# A nanobody against a helix-turn-helix regulator

The target is a helix-turn-helix transcriptional regulator from Bacillaceae, possibly one domain of the full protein. Its largely helical site mixes leucine, isoleucine and methionine with glutamate, arginine and lysine. The chemical problem is to cover the nonpolar side chains without stranding the charged ones away from water. All structures and binding outcomes here are computer predictions, not measurements.

Target sequence: MVHYEPSSFHLIREIKRMMTEKEYYFLLRRKKKITHIEIAKHIGCSQSLISRYERGNSDMSKIKIEKYRSYIDQK

Starting nanobody: QVKLQESGGGLVQPGGSLRLSCASSVPNTIFYVMGWYRQAPGKQRELVAGINRYGTTFYADSVKGRFTISRDDAKNTVFLQMNSLTTEDTAVYYCNALRITPGGFTFYWGQGTQVTVSS

Computed backbone of the complex, before any changes:
């Protein structure tokens, strides 16, 4: 029955090395319940760009990636 | 619902080998990452080895070159081959898996299997 023991954030950090940076932040964004709408508003882009970026179907500028990751980290 | 069941633990002499198995009640392919953790008495649990759904592996420094993680998705099983065992490998070994769904994500744990390395 145990879903998140110990803390799921701790476990995500432990498995980070088995993931790409993109996969890691995809998991962390979802764990923190940050929507595409919310993060697109923060970095000044469309939510479809965030979706395509996360799926590997489009890239984002280095600056947008930095804002995306920073927002998820601080939240 | 989702159940992970470990097997293959036991008593072994130093220098010996054991192969742990973790059977999943659901297809392995639903998990992003599967792996093995261990906990010795009085110590914190530690990640021993992991494997993602693309076959990329991770090993703790203390087990590199001695342990091998693998998966058999046709049998819904993940394995840990443990060679050249030492007394420092004595612990309860836990199978673990991560599943991600639109509603969130879940780590699943087995009940553990005891590995004892002793003369």
């Amino acid at each position: 029955m145990v879903h998140y023991e110990p803390s799921s954030f701790h476990l995500i950090r432990e498995i980070k090395r088995m993931m790409t940076e993109k996969e890691y932040y995809f998991l962390l964004r979802r764990k923190k319940k940050i929507t595409h709408i919310e993060i697109a508003k923060h970095i000044g882009c469309s939510q479809s760009l965030i979706s395509r970026y996360e799926r590997g179907n489009s890239d984002m500028s280095k600056i947008k990636i930095e804002k995306y990751r920073s927002y998820i980290d601080q939240k | 619902q989702v159940k992970l069941q470990e097997s293959g633990g036991g008593l072994v002499q130093p220098g010996g080998s054991l192969r742990l198995s973790c059977a999943s009640s659901v297809p392995n392919t639903i998990f992003y990452v599967m792996g093995w953790y261990r906990q010795a008495p009085g110590k914190q649990r530690e990640l021993v080895a992991g494997i993602n759904r693309y076959g990329t592996t991770f090993y703790a420094d203390s087990v590199k070159g001695r342990f091998t993680i693998s998966r058999d998705d046709a049998k819904n099983t993940v394995f840990l081959q443990m060679n050249s065992l030492t007394t420092e490998d004595t612990a309860v070994y836990y199978c673990n898996a991560l599943r991600i769904t639109p509603g969130g994500f879940t780590f699943y744990w087995g009940q553990g299997t005891q590995v004892t390395v002793s003369s």

Numbering runs sequentially along each chain, not by an antibody scheme. Every mutation is in the binder. Each candidate is built on and compared with the baseline, the best design so far, and its mutations are kept only where stated.

## Phenylalanine 107 to tyrosine

The Tyr107 candidate has lower predicted affinity than the baseline. In CDR3, Phe107 rests against target Ser8, Leu11, Ile12 and Ile15. The candidate yields no reliable pose, but a hydroxyl may be costly to bury in so nonpolar a patch.

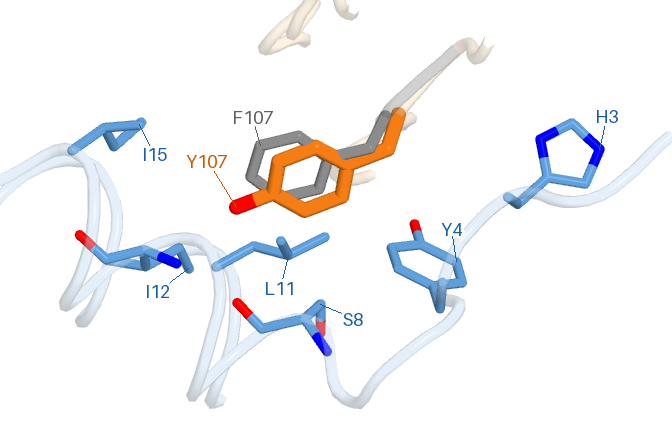
Phenylalanine 107 to tyrosine, overlaid on the earlier pose near target Leu11, Ile12 and Ile15, with the old side chain gray, the new one orange and target residues blue. In every panel, a dashed line is a polar contact in that particular model; some don't hold up in repeat predictions, and the text doesn't count them.

## Phenylalanine 107 to tryptophan

With tryptophan here, predicted binding comes out about equal to the baseline. The larger ring keeps target Leu11 and Ile15 but leaves Ser8 and Ile12, so extra bulk seems to buy nothing.

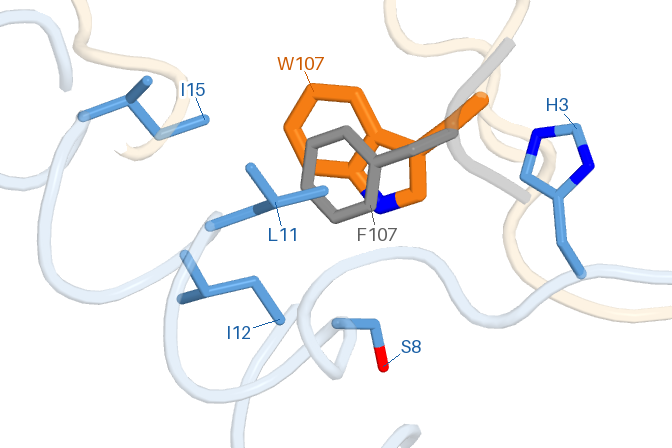
Phenylalanine 107 to tryptophan, with target Leu11, Ile12 and Ile15.

## Phenylalanine 105 to threonine and phenylalanine 107 to leucine

In the model, this pair appears to leave the binder worse at binding. Both CDR3 rings touch target Ile12, and Phe105 also reaches Ser8 and Lys31. No dependable pose emerges; smaller side chains may cover this surface poorly.

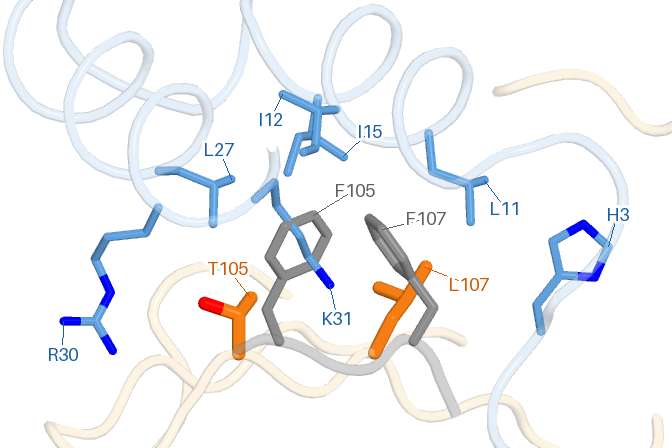
Phenylalanine 105 to threonine and phenylalanine 107 to leucine, with target Leu11, Ile12 and Lys31.

## Isoleucine 51 to alanine

For the Ala51 candidate, computed affinity holds steady. Either side chain at this CDR2 position only grazes target Met18, suggesting little direct role.

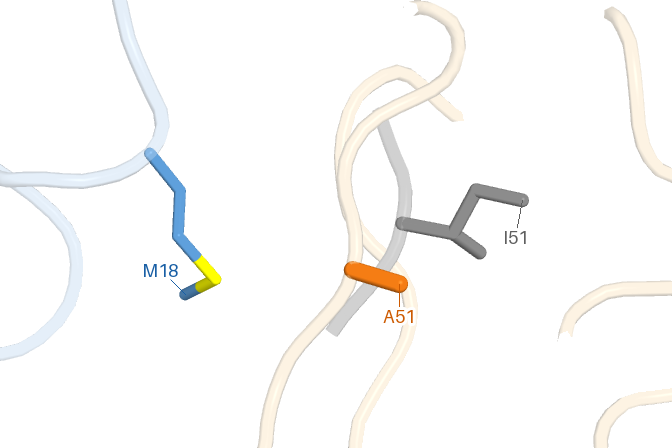
Isoleucine 51 to alanine, with target Met18.

## Tyrosine 32 to phenylalanine and proline 102 to alanine

These mutations probably make no difference to predicted binding. In CDR1, Tyr32 skims target Phe26, whereas Phe32 settles against Met19 and Glu23. In CDR3, Ala102 retains the backbone hydrogen bond to target Arg30, which needs no proline ring.

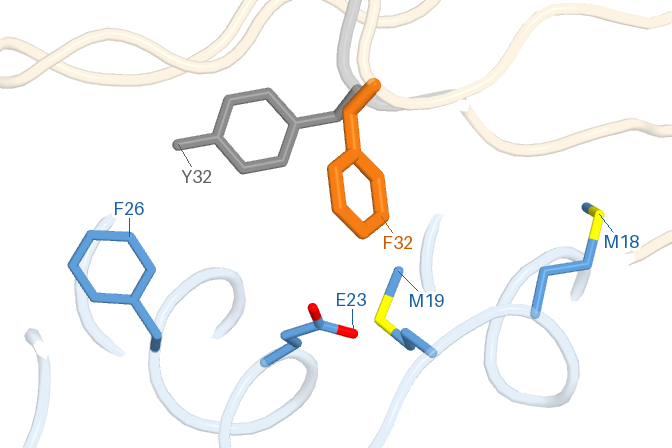
Tyrosine 32 to phenylalanine, with target Met19, Glu23 and Phe26.

## Glycine 104 to aspartate and phenylalanine 105 to tyrosine

Set against the baseline, this candidate is predicted to be a far stronger binder. Gly104 hardly reaches target Arg30, but Asp104 forms a salt bridge with it. The ring at 105 shifts from target Ser8, Ile12 and Lys31 to Leu27 and Arg30, and binder Leu98 and Ile100 gain packing. Charge pairing and reseating of CDR3 may both contribute. The candidate becomes the baseline.

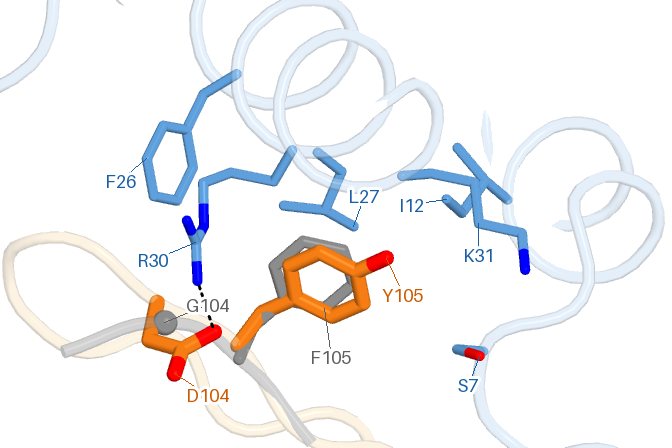
Glycine 104 to aspartate and phenylalanine 105 to tyrosine, with the old binder overlaid on the new pose near target Leu27 and Arg30.

## Aspartate 104 to proline and tyrosine 105 to arginine

This candidate's predicted affinity is far lower than the baseline's, and its pose is uncertain. Proline cannot make the salt bridge to target Arg30, while arginine replaces the ring beside it with a like charge. Either could be responsible.

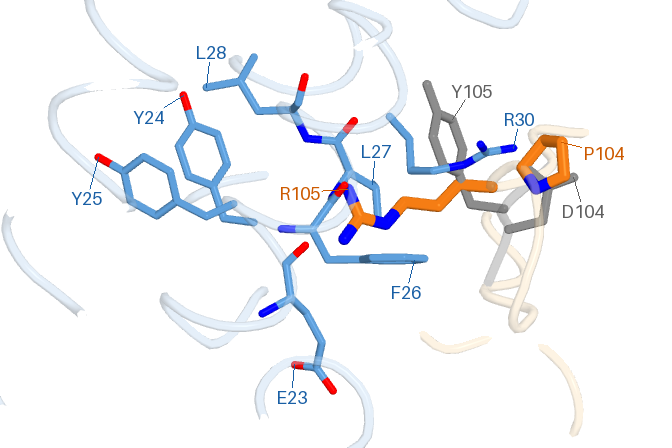
Aspartate 104 to proline and tyrosine 105 to arginine, overlaid on the earlier pose near target Leu27 and Arg30.

## Leucine 98 to phenylalanine and tyrosine 105 to phenylalanine

With these mutations, modelled binding comes out much weaker. Phe98 in CDR3 adds target Ile15 to leucine's Met19 and Leu27, while Phe105 keeps Leu27 but trades Arg30 for Ile12 and Lys31. Binder Asp104 loses its salt bridge, suggesting that the new packing displaces the loop.

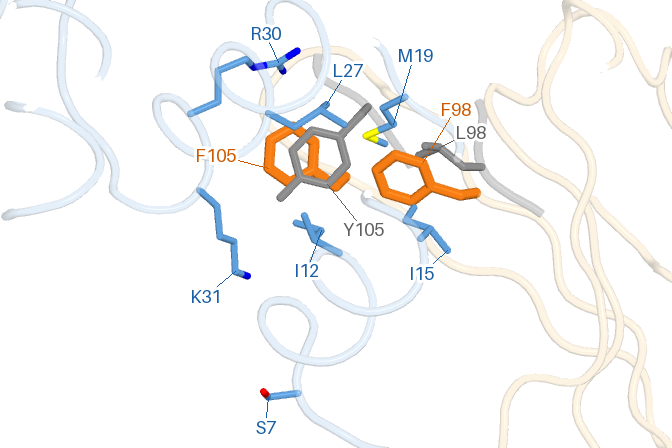
Leucine 98 to phenylalanine and tyrosine 105 to phenylalanine, with target Ile15, Leu27 and Arg30.

## Asparagine 52 to alanine

In the model, this mutation appears to leave the binder far worse at binding. Asn52 in CDR2 hydrogen-bonds to the backbone of target Met18, which a methyl group cannot do. No reliable pose remains, consistent with the loss of an anchor.

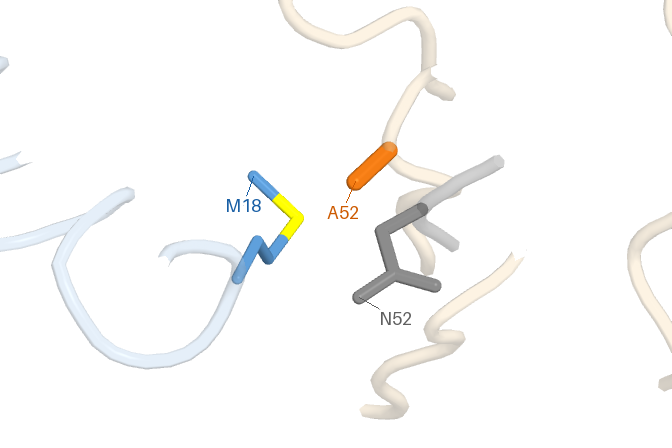
Asparagine 52 to alanine, with target Met18.

## Phenylalanine 58 to glutamine and glycine 103 to aspartate

For this candidate, predicted affinity improves. Gln58 in CDR2 preserves the ring's packing against target Arg17 and Met18 and adds a hydrogen bond to the Glu14 backbone. In CDR3, Gly103 bonds through its backbone to target Arg30, whereas Asp103 forms a salt bridge with Arg55. Either new polar link may explain the gain, and both mutations enter the baseline.

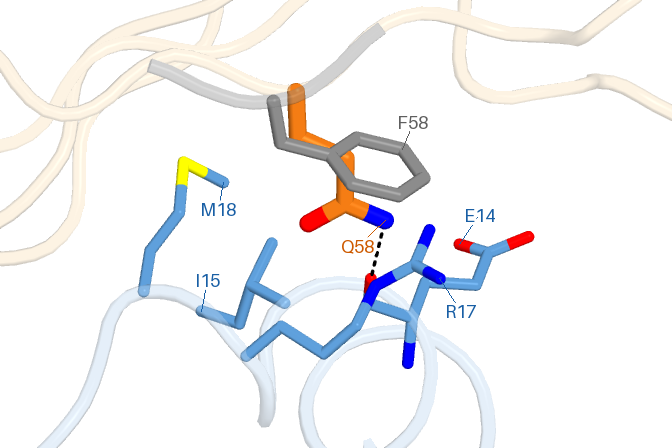
Phenylalanine 58 to glutamine, with target Glu14, Arg17 and Met18.

## Valine 33 to phenylalanine and leucine 98 to arginine

This pair probably leaves predicted binding unchanged. Phe33 in CDR1 covers target Ile15 and Met18, as valine does. Arg98 leaves target Leu27 to lie along Leu11 and Ile15, hydrogen-bonding to the Leu11 backbone, which may offset the cost of placing a charge there.

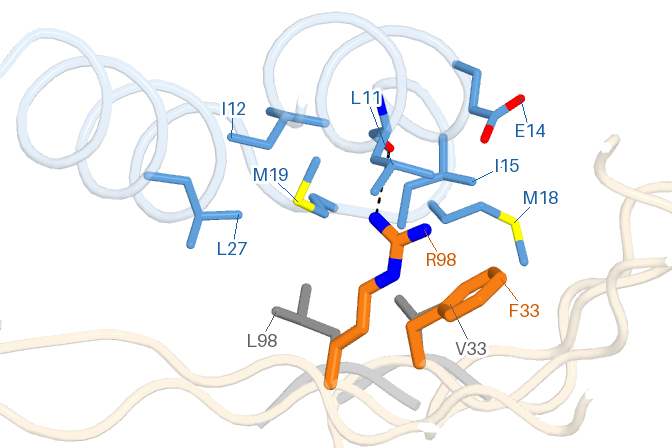
Valine 33 to phenylalanine and leucine 98 to arginine, with target Leu11, Ile15, Met18 and Leu27.

## Asparagine 52 to threonine

Set against the baseline, the Thr52 candidate is predicted to be a far weaker binder. Threonine touches target Met18 but loses the hydrogen bond to its backbone. Polarity alone seems insufficient without the amide's reach and geometry.

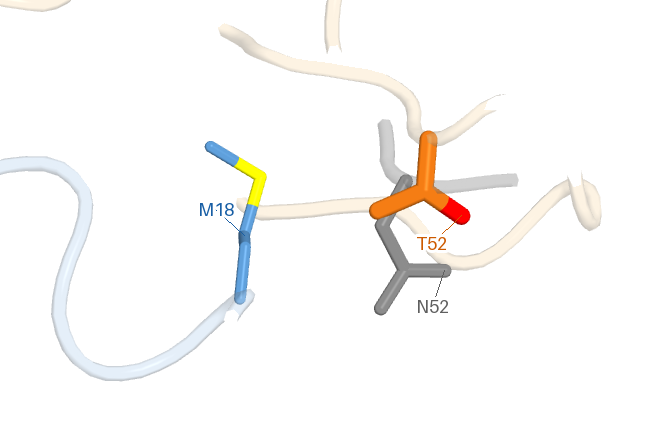
Asparagine 52 to threonine, with target Met18.

## Valine 33 to arginine and isoleucine 100 to aspartate

This candidate's computed affinity is far lower, with no trustworthy pose. Val33 covers target Ile15 and Met18, and Ile100 in CDR3 lies against Glu23, Phe26 and Leu27. Both mutations put charge on nonpolar surface, and Asp100 may also repel target Glu23.

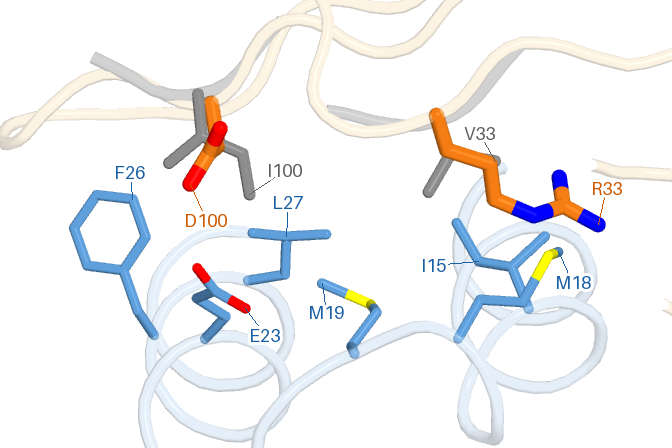
Valine 33 to arginine and isoleucine 100 to aspartate, overlaid on the earlier pose near target Met18, Glu23 and Leu27.

## Glutamine 58 to asparagine and proline 102 to glycine

With these mutations, predicted binding comes out about level with the baseline. The shorter Asn58 keeps target Met18 but loses Arg17 and the Glu14 hydrogen bond, and Gly102 gives up packing against Arg55. A new salt bridge from binder Arg53 to target Glu23 may compensate.

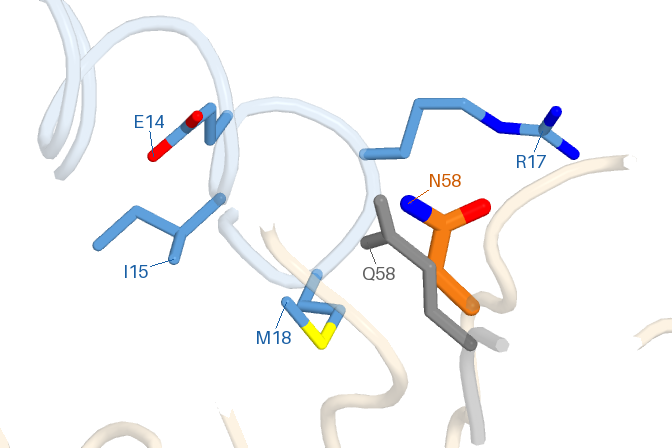
Glutamine 58 to asparagine, with target Glu14, Arg17 and Met18.

## Tyrosine 32 to phenylalanine and tyrosine 105 to arginine

In the model, this pair appears to leave the binder much worse at binding, and its placement uncertain. Phe32 cannot make the hydrogen bond that Tyr32 now offers target Glu23. Arg105 again removes the ring from target Leu27 and Arg30. It is the likelier culprit, since Phe32 is tolerated in an earlier candidate, but neither is tested alone.

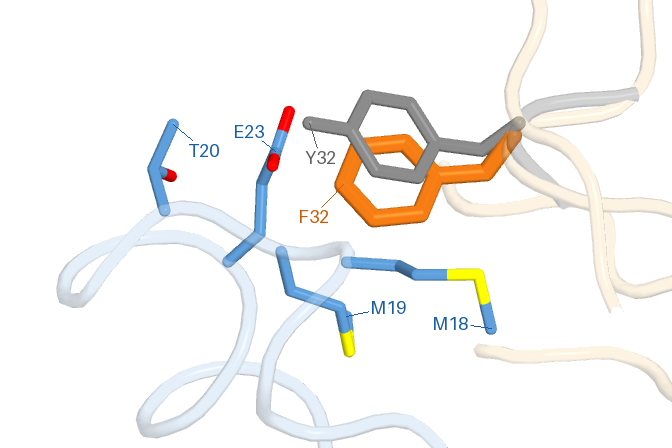
Tyrosine 32 to phenylalanine, overlaid on the earlier pose near target Met19 and Glu23.

## Tyrosine 32 to lysine

For the Lys32 candidate, predicted affinity improves. Tyrosine touches target Met19 and hydrogen-bonds to Glu23. Lysine gives up Met19 but lies along Glu23 and forms a salt bridge with it, so charge complementarity is the likely benefit. The mutation joins the baseline.

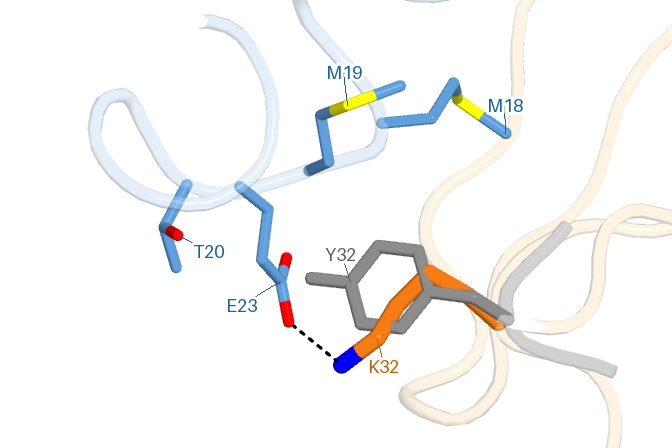
Tyrosine 32 to lysine, with target Met19 and Glu23.

## Lysine 32 to arginine and leucine 98 to arginine

These mutations are predicted to impair binding severely. They replace the lysine paired with target Glu23 and the leucine against Leu27, and no credible pose results. Arg32 keeps the charge and Arg98 is tolerated alongside Phe33, so the known contacts do not explain the loss.

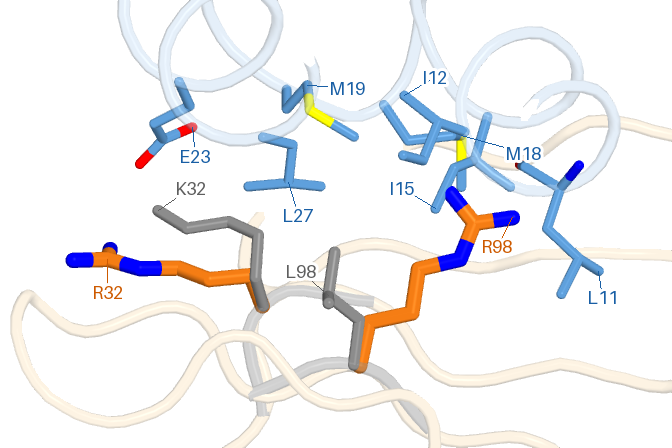
Lysine 32 to arginine and leucine 98 to arginine, overlaid on the earlier pose near target Glu23 and Leu27.

## Asparagine 52 to glycine and isoleucine 100 to valine

Set against the baseline, this candidate is a weaker binder in the model. Gly52 forfeits the hydrogen bond to target Met18, and Val100 keeps Phe26 and Leu27 but loses Glu23. New packing of binder Thr56 against target Met18 may soften the loss.

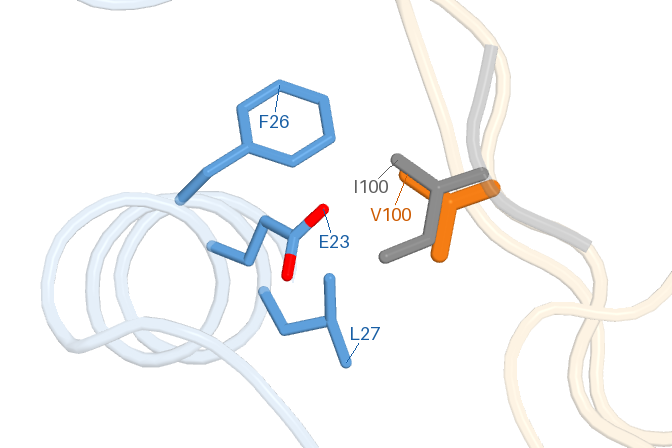
Isoleucine 100 to valine, with target Glu23, Phe26 and Leu27.

## Aspartate 104 to phenylalanine and tyrosine 105 to phenylalanine

This candidate's predicted affinity is lower than the baseline's. Phe104 only brushes target Phe26 and Arg30, while Phe105 keeps Leu27 and Arg30 but loses Ile12. The missing salt bridge to target Arg30 is a plausible cause, though it is not isolated.

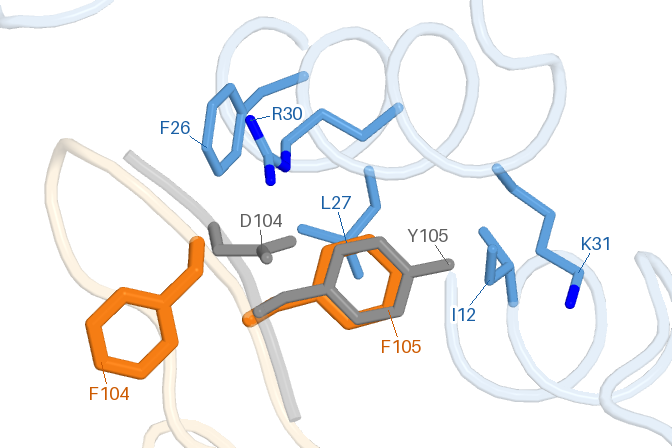
Aspartate 104 to phenylalanine and tyrosine 105 to phenylalanine, with target Ile12, Leu27 and Arg30.

## What the target asks of a binder

The best design carries Lys32, Gln58, Asp103, Asp104 and Tyr105. It is predicted to bind far better than the starting nanobody, with a confidently modelled interface.

Final sequence: QVKLQESGGGLVQPGGSLRLSCASSVPNTIFKVMGWYRQAPGKQRELVAGINRYGTTQYADSVKGRFTISRDDAKNTVFLQMNSLTTEDTAVYYCNALRITPDDYTFYWGQGTQVTVSS

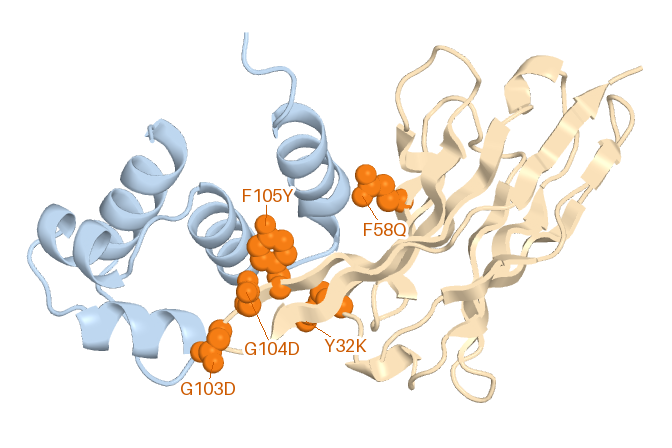
The final complex, with the target pale blue, the binder pale orange and side chains that differ from the start as orange spheres.

The predictions favor nonpolar cover for the target's Leu11, Ile12, Ile15, Met18, Phe26 and Leu27. Binder Val33, Leu98, Ile100, Tyr105 and Phe107 supply it, helped by framework Tyr37 and Trp109. Around this core they favor matched charges: Lys32 for target Glu23, Asp104 for Arg30 and Asp103 for Arg55, although only the lysine is tested alone. Position 52 needs its asparagine amide for the target Met18 backbone. Positions 51, 58 and 102 appear more forgiving.

The predictions argue against replacing Asn52 or adding a hydroxyl at 107. Less certainly, because the evidence comes from paired mutations, they disfavor removing the acid at 104, replacing the tyrosine at 105, especially with arginine, and introducing charges at 33 and 100.